# Side-chain swaps in a minibinder for a Rhabditida SH3 domain-containing protein

The target was an SH3 domain-containing protein from Rhabditida.

Target sequence: MIIYSLSTATIYILLEFSLFPFSYVSPFSVLSGGYVVIHEYAPSNGAAPLVLGERVHVVDNGDPDWLHGFREHDRTERLLSFPATCVAMVQPGEQAMKILQNVAVPEIKLRLYRDQVVFAQPDSLHDGKVTVRTAHNAFAPCPLSSLALV

Starting minibinder: MSDRRFEIRIGDDVFVAREPDSPDPDTRLFYLRPADDSDDEGEEIGSLLVRDGRVRFHQDPGVPEEILDSLLQDGSPTSEYRPDEVEIRELEQ

Here is the predicted structure of the unmutated complex.
């Protein structure tokens, strides 16, 4: 497939996302956390920094403030420790995306900030806008042109 | 084990913070709340990470827009301050 623009790639990914149903009940609660990095963080153990949009699995260690986990693609499952504010859970059907420029949503007193990671909702593209969820469960319309893949 | 409490000043803004135990002695993490939240039921506005002479704020998007504007640099959900821009004072336990 030839991609002519970032906007086309974004639309294609959202369409593919809606075509692949998710069965996330079991893996998110037991083995994998389905989390994405929303703030960059350099672990103190010398591991490479966690970067925006990177997927991690969270292992419940009983600490709500300092999480433990490992990178989704790290076959050695090297445990990392990171602040809970650095990651957010991805819900079934969502696509993690990055805000390209500030978006104001004054009706609910919300501002989406450049480089903020948000979660595009499946099947929500309408009139050039996509519904996005923030890491703390606010929902807002966001121009598709303000979103990029992470 | 109860978290230590702090008053944190960033510019003209004052916050109350709790510091959970850190697994790394060179890293401090504070969860911030506005100082004038009298009912103590307000959500934390974000976290402040202190390590290697760097102070970084990670926003919580549930915070009122006007508070976020005073903390955020360049409209980013992550802000960085020099240590001399932030005052951290422990509160009596």
């Amino acid at each position: 497939m030839i991609i002519y623009s970032l906007s086309t790639a974004t639309i294609y990914i959202l369409l593919e996302f809606s075509l692949f149903p998710f069965s996330y009940v079991s893996p998110f609660s037991v083995l994998s956390g389905g989390y994405v990095v929303i703030h960059e963080y350099a672990p103190s153990n010398g591991a490479a920094p966690l970067v925006l949009g990177e997927r991690v699995h969270v292992v419940d260690n009983g600490d709500p403030d300092w999480l433990h986990g490992f990178r989704e693609h790290d076959r050695t499952e090297r445990l990392l420790s990171f602040p809970a504010t650095c990651v957010a859970m991805v819900q079934p059907g969502e696509q993690a995306m990055k805000i390209l420029q500030n978006v104001a949503v004054p009706e609910i007193k919300l501002r989406l900030y450049r480089d903020q990671v948000v979660f595009a909702q499946p099947d929500s593209l309408h009139d050039g806008k996509v519904t996005v969820r923030t890491a703390h469960n606010a929902f807002a319309p966001c121009p598709l042109s303000s979103l990029a893949l992470v | 084990m109860s978290d230590r409490r702090f008053e944190i000043r960033i510019g003209d803004d004052v916050f109350v913070a709790r510091e959970p135990d850190s697994p790394d002695p060179d890293t401090r993490l504070f969860y911030l709340r506005p100082a004038d939240d009298s009912d103590d039921e307000g959500e934390e506005i974000g976290s402040l990470l202190v390590r290697d002479g760097r102070v970084r704020f990670h926003q919580d998007p549930g915070v009122p827009e006007e508070i976020l504007d005073s903390l955020l640099q360049d409209g980013s959900p992550t802000s960085e301050y020099r240590p001399d821009e932030v005052e951290i004072r422990e509160l009596e336990q």

No experimental measurements were used; all structures and binding effects are computational predictions.

## P23A

Swapping the binder's loop residue Pro23 for alanine had a negative predicted effect. Both side chains packed against target Trp66, so the cost may have come from losing proline's restraint on the backbone.

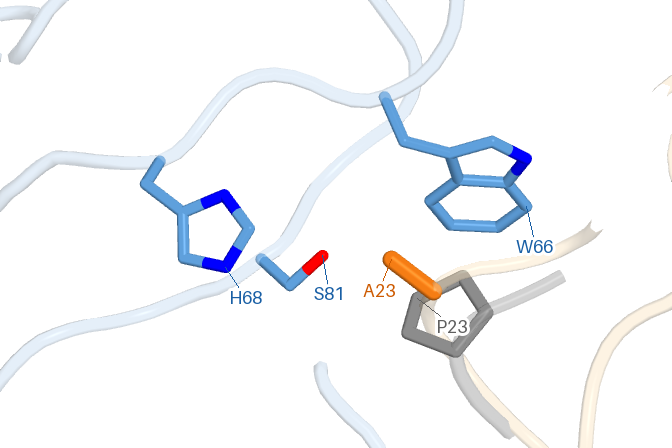
P23A near target Trp66, His68 and Ser81, with the old side chain gray, the new one orange and target residues blue. Each close-up shows one of several predicted models, with close polar atoms joined by dashes; the description keeps to bonds found in a majority of the models.

## D69R

The helix swap D69R left the modelled interaction essentially unchanged. Asp69 had formed a salt bridge with target Arg111, whereas arginine found no lasting partner. The bridge appeared dispensable here, and the parent sequence was kept.

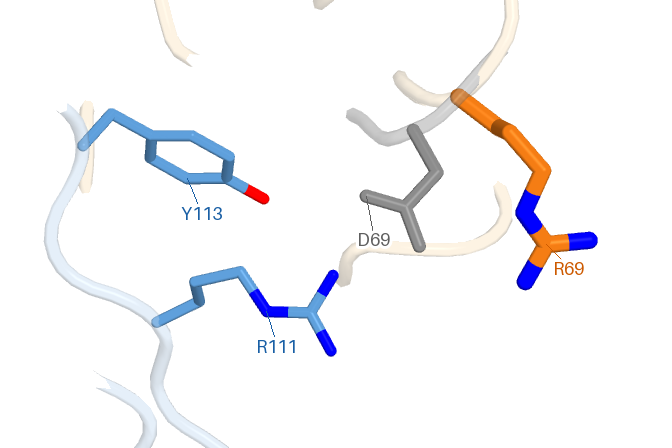
D69R with target Arg111 and Tyr113.

## S22M

With S22M, the modelled interaction became much weaker. Ser22, in a binder loop, had rested against target Trp66, but the methionine mutant could not be placed reliably on the target.

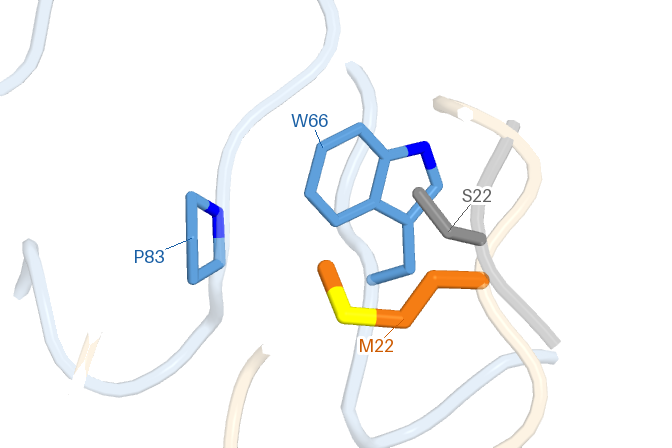
S22M with target Trp66 and Pro83.

## S22F

The predicted effect of S22F was strongly negative. Although phenylalanine can stack on tryptophan, no dependable binding arrangement emerged. Together with methionine, this suggested little room for bulk where serine met target Trp66.

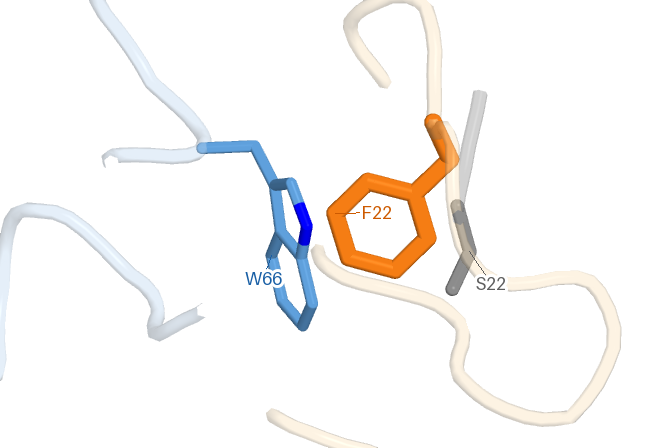
S22F with target Trp66.

## L72F

Replacing the binder's loop residue Leu72 with phenylalanine was neutral in the predictions. Leucine had packed against target Tyr113, while the aromatic ring made no persistent contact. That packing seemed to contribute little, and leucine stayed.

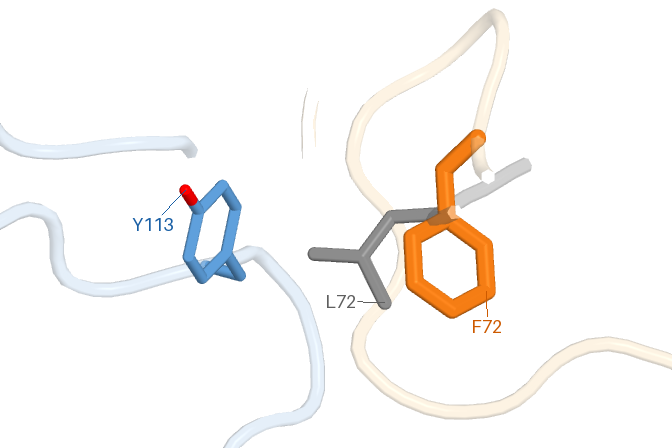
L72F with target Tyr113.

## R51F and E65S

Combining R51F in a strand with E65S in the helix made no appreciable difference to the modelled interaction. Phe51 lost arginine's hydrogen bonds to target Tyr41 and the Ala42 backbone. Ser65 gave up glutamate's salt bridge with target Arg111 and only grazed that area. Either these contacts mattered little or the swaps offset each other; neither swap was retained.

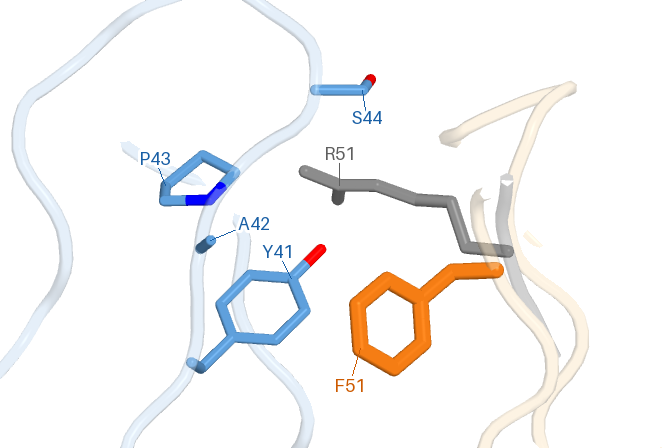
R51F with target Tyr41, Ala42, Pro43 and Ser44.

## D24R and L29F

The mutant carrying D24R and L29F showed a large negative predicted effect. The binder's loop residue Asp24 had hydrogen-bonded to target Ser44, and its strand residue Leu29 had packed against target Trp66 and Pro83. No trustworthy complex was obtained. Charge reversal, crowding or both could have been responsible.

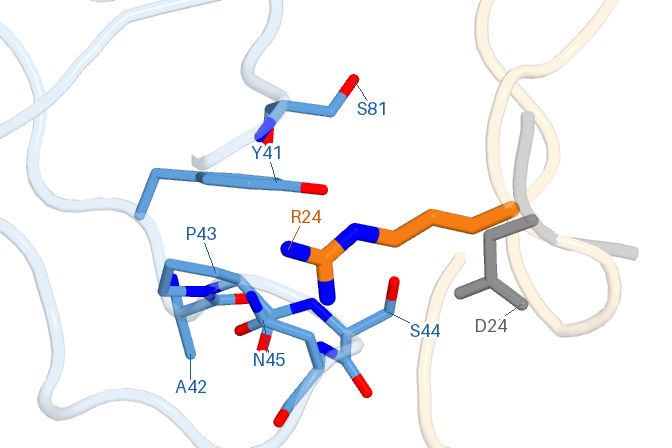
D24R near target Tyr41, Ser44 and Ser81, with the mutant superimposed on the parent's pose.

## E65D

Shortening the binder's Glu65 to aspartate had no clear predicted effect. Asp65 preserved the packing and salt bridge with target Arg111 and added a hydrogen bond through its own backbone. Either acid could apparently reach the arginine, and the parent sequence stood.

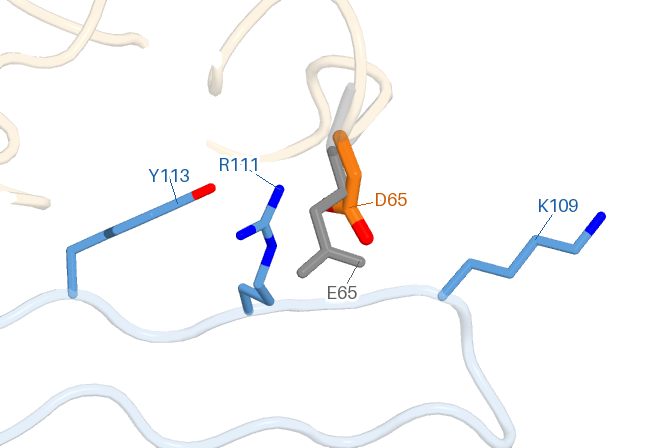
E65D with target Lys109, Arg111 and Tyr113, with the parent superimposed on the mutant's pose.

## G75E

The modelled interaction held steady with the loop swap G75E. Gly75 had shared a backbone-to-backbone hydrogen bond with target Arg114, whereas glutamate merely brushed target Asn102, Tyr113 and Arg114. The new acid formed no salt bridge and was not adopted.

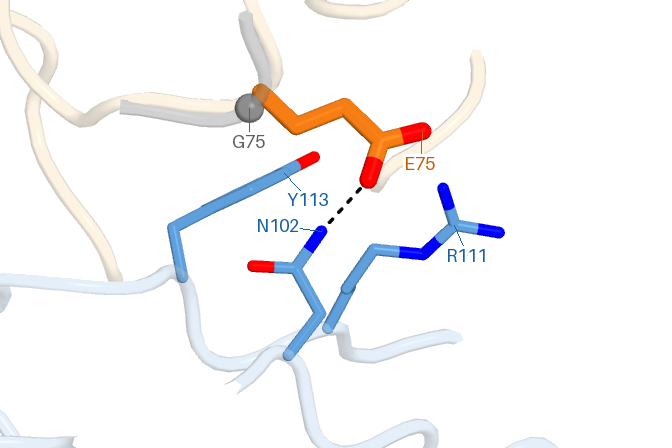
G75E with target Asn102, Arg111 and Tyr113.

## P23Y

Tyrosine in place of the binder's Pro23 weakened the modelled interaction. It still packed against target Trp66 and also reached Asp63 and His68. Since both a smaller and a larger replacement fared worse, proline's rigidity probably mattered more than contact area.

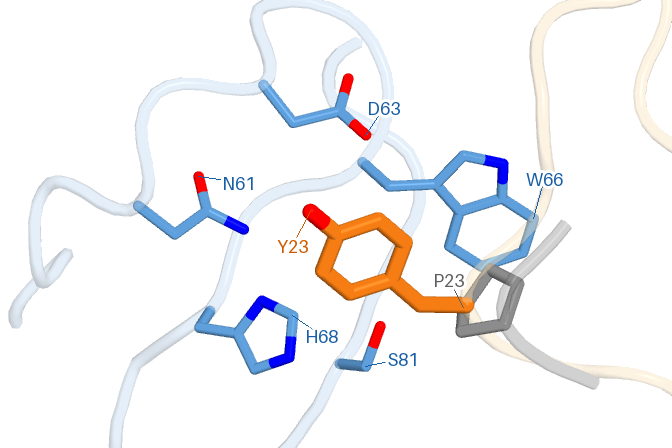
P23Y with target Asp63, Trp66 and His68.

## R51Q

For R51Q, the predicted effect was positive. Glutamine kept the hydrogen bond to the target's Ala42 backbone but dropped the one to Tyr41. A shorter, neutral amide may have supplied the useful bond, which phenylalanine could not, without the cost of confining a long, charged side chain. This mutant became the parent sequence.

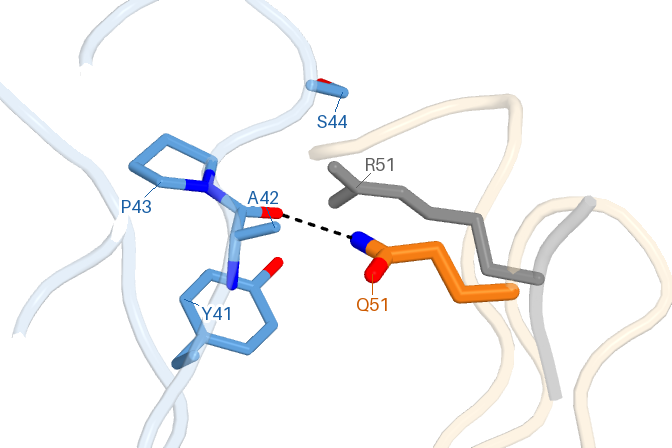
R51Q with target Tyr41, Ala42, Pro43 and Ser44.

## D60L and E65N

Together, D60L and E65N strengthened the modelled interaction. In the Gln51 parent, strand residue Asp60 had no stable target contact, and Glu65 only skimmed target Lys109 and Arg111. Leu60 now packed against target Thr85, while Asn65 packed against Leu110 and hydrogen-bonded to the Arg111 backbone. Trading underused charges for close contacts plausibly helped, though neither swap was tested alone. Both were carried forward.

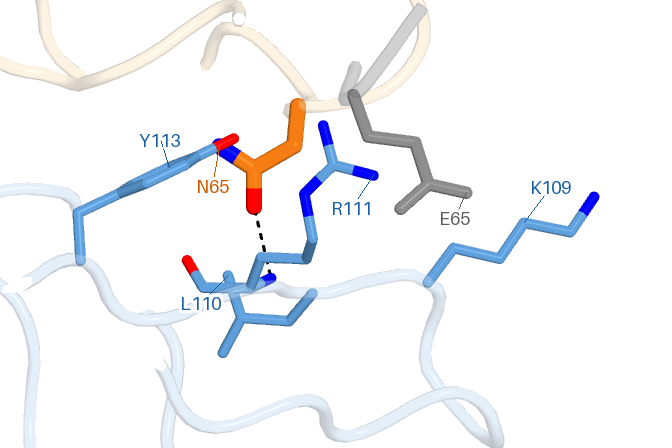
E65N with target Lys109, Leu110, Arg111 and Tyr113.

## Y31I

The modelled interaction grew stronger with the strand swap Y31I. Tyrosine had hydrogen-bonded to the backbone of target Asp65 and packed against Asp65 and Thr85; isoleucine kept only the Asp65 packing. However, binder Leu29 gained contact with target Asp65, and binder Leu49 with target Pro83. The smaller, β-branched residue may have let the sheet settle closer. Ile31 joined the parent sequence.

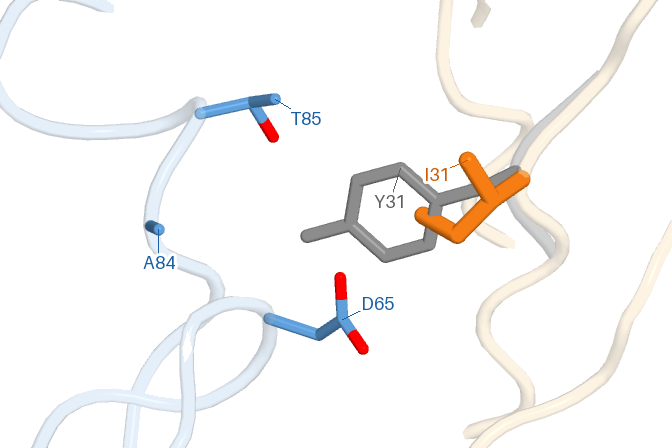
Y31I with target Asp65, Ala84 and Thr85.

## L68Q

A negative predicted effect followed the helix swap L68Q. Leu68 had no consistent target contact in this parent, and glutamine only glanced off target Tyr113. Elsewhere, binder Leu29 and Ile31 lost their packing on target Asp65, as did Leu49 on target Pro83. Leucine may have supported the binder's own fold, and it was kept.

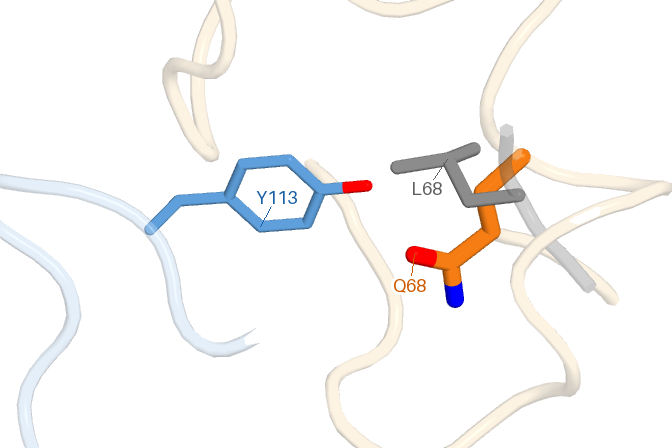
L68Q with target Tyr113, with the parent superimposed on the mutant's pose.

## G62P

Introducing proline at the binder's Gly62 made the modelled interaction weaker. Proline packed against target His136, which glycine had scarcely reached. However, binder Asp24 lost a hydrogen bond to target Tyr41, and Leu29 and Ile31 left target Asp65. Stiffening this loop may have shifted the binder unfavorably.

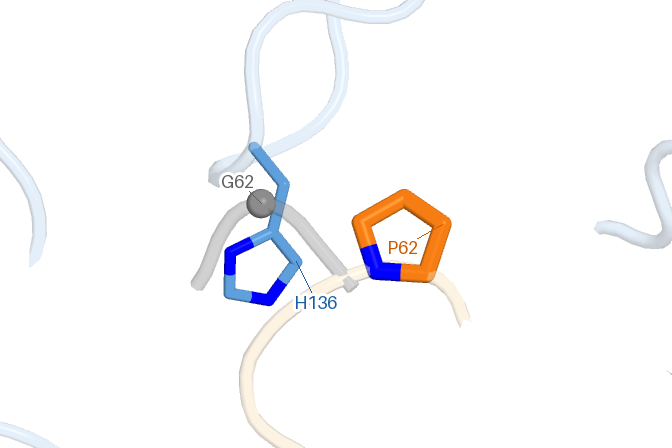
G62P with target His136, with the parent superimposed on the mutant's pose.

## E66D

The conservative helix swap E66D was negative in its predicted effect. Neither acid held a contact with the target, so local interactions did not explain the result. Aspartate's lower helix propensity may have contributed, and the sheet again lost packing against target Asp65 and Pro83.

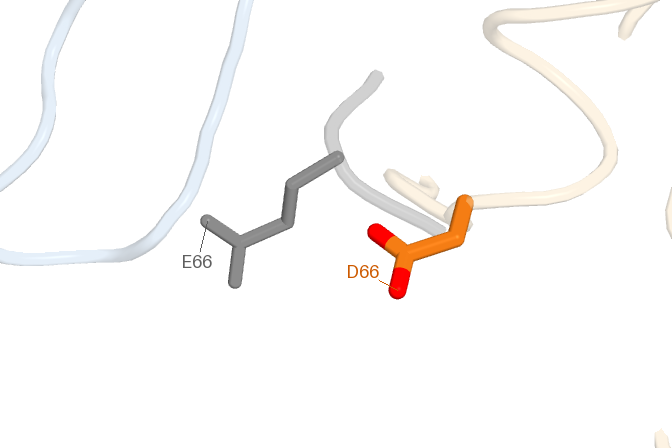
E66D, with no target residue close enough to draw and the parent superimposed on the mutant's pose.

## R18K and D69S

Pairing R18K with D69S greatly weakened the modelled interaction. Lys18, on a binder strand, maintained the salt bridge to target Asp65, while Ser69 lost the one to target Arg111. Sheet packing against target Asp65 and Pro83 also disappeared. Because D69R had removed the Arg111 bridge without penalty in an earlier parent, that loss was not a sufficient explanation, and neither swap could be singled out.

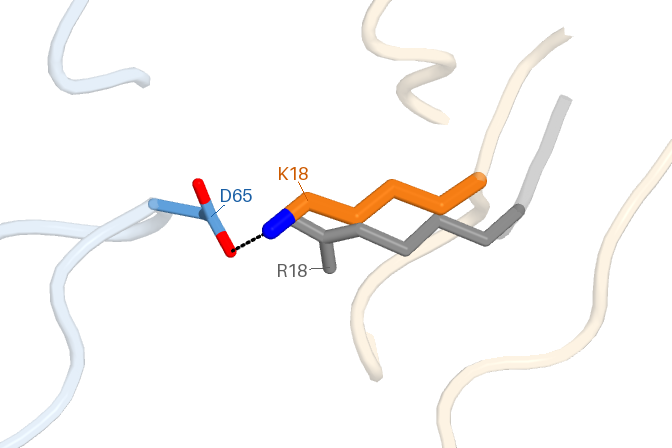
R18K with target Asp65.

## The best design

The best design carried Y31I, R51Q, D60L and E65N. Its modelled interaction was much stronger than that of the starting minibinder, and its interface was predicted with confidence.

Final sequence: MSDRRFEIRIGDDVFVAREPDSPDPDTRLFILRPADDSDDEGEEIGSLLVQDGRVRFHQLPGVPNEILDSLLQDGSPTSEYRPDEVEIRELEQ

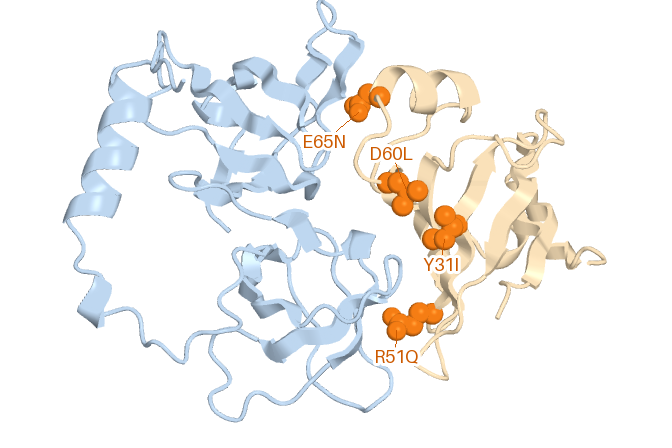
The final complex, with the target pale blue, the binder pale orange and side chains differing from the start as orange spheres.

## What the target wanted from a binder

Around target Trp66, the predictions favored a small residue at binder position 22 and proline at 23. Asp24 hydrogen-bonded to target Tyr41 and Ser44, and Arg18 paired with target Asp65, although neither was varied alone.

Across the binder's sheet, they favored aliphatic packing: Leu29, Ile31 and Leu49 covered the patch formed by target Tyr41, Asp65, Trp66 and Pro83. Neutral amides suited the target's backbone at Ala42 and around Leu110 and Arg111, through Gln51 and Asn65; the latter was favored jointly with Leu60 against target Thr85.

The predictions argued against bulk at binder position 22, replacing Pro23, and the D24R/L29F and R18K/D69S pairs. They also favored leaving Gly62, Glu66 and Leu68 intact, since swaps at these peripheral positions came with lost sheet packing despite new contacts elsewhere.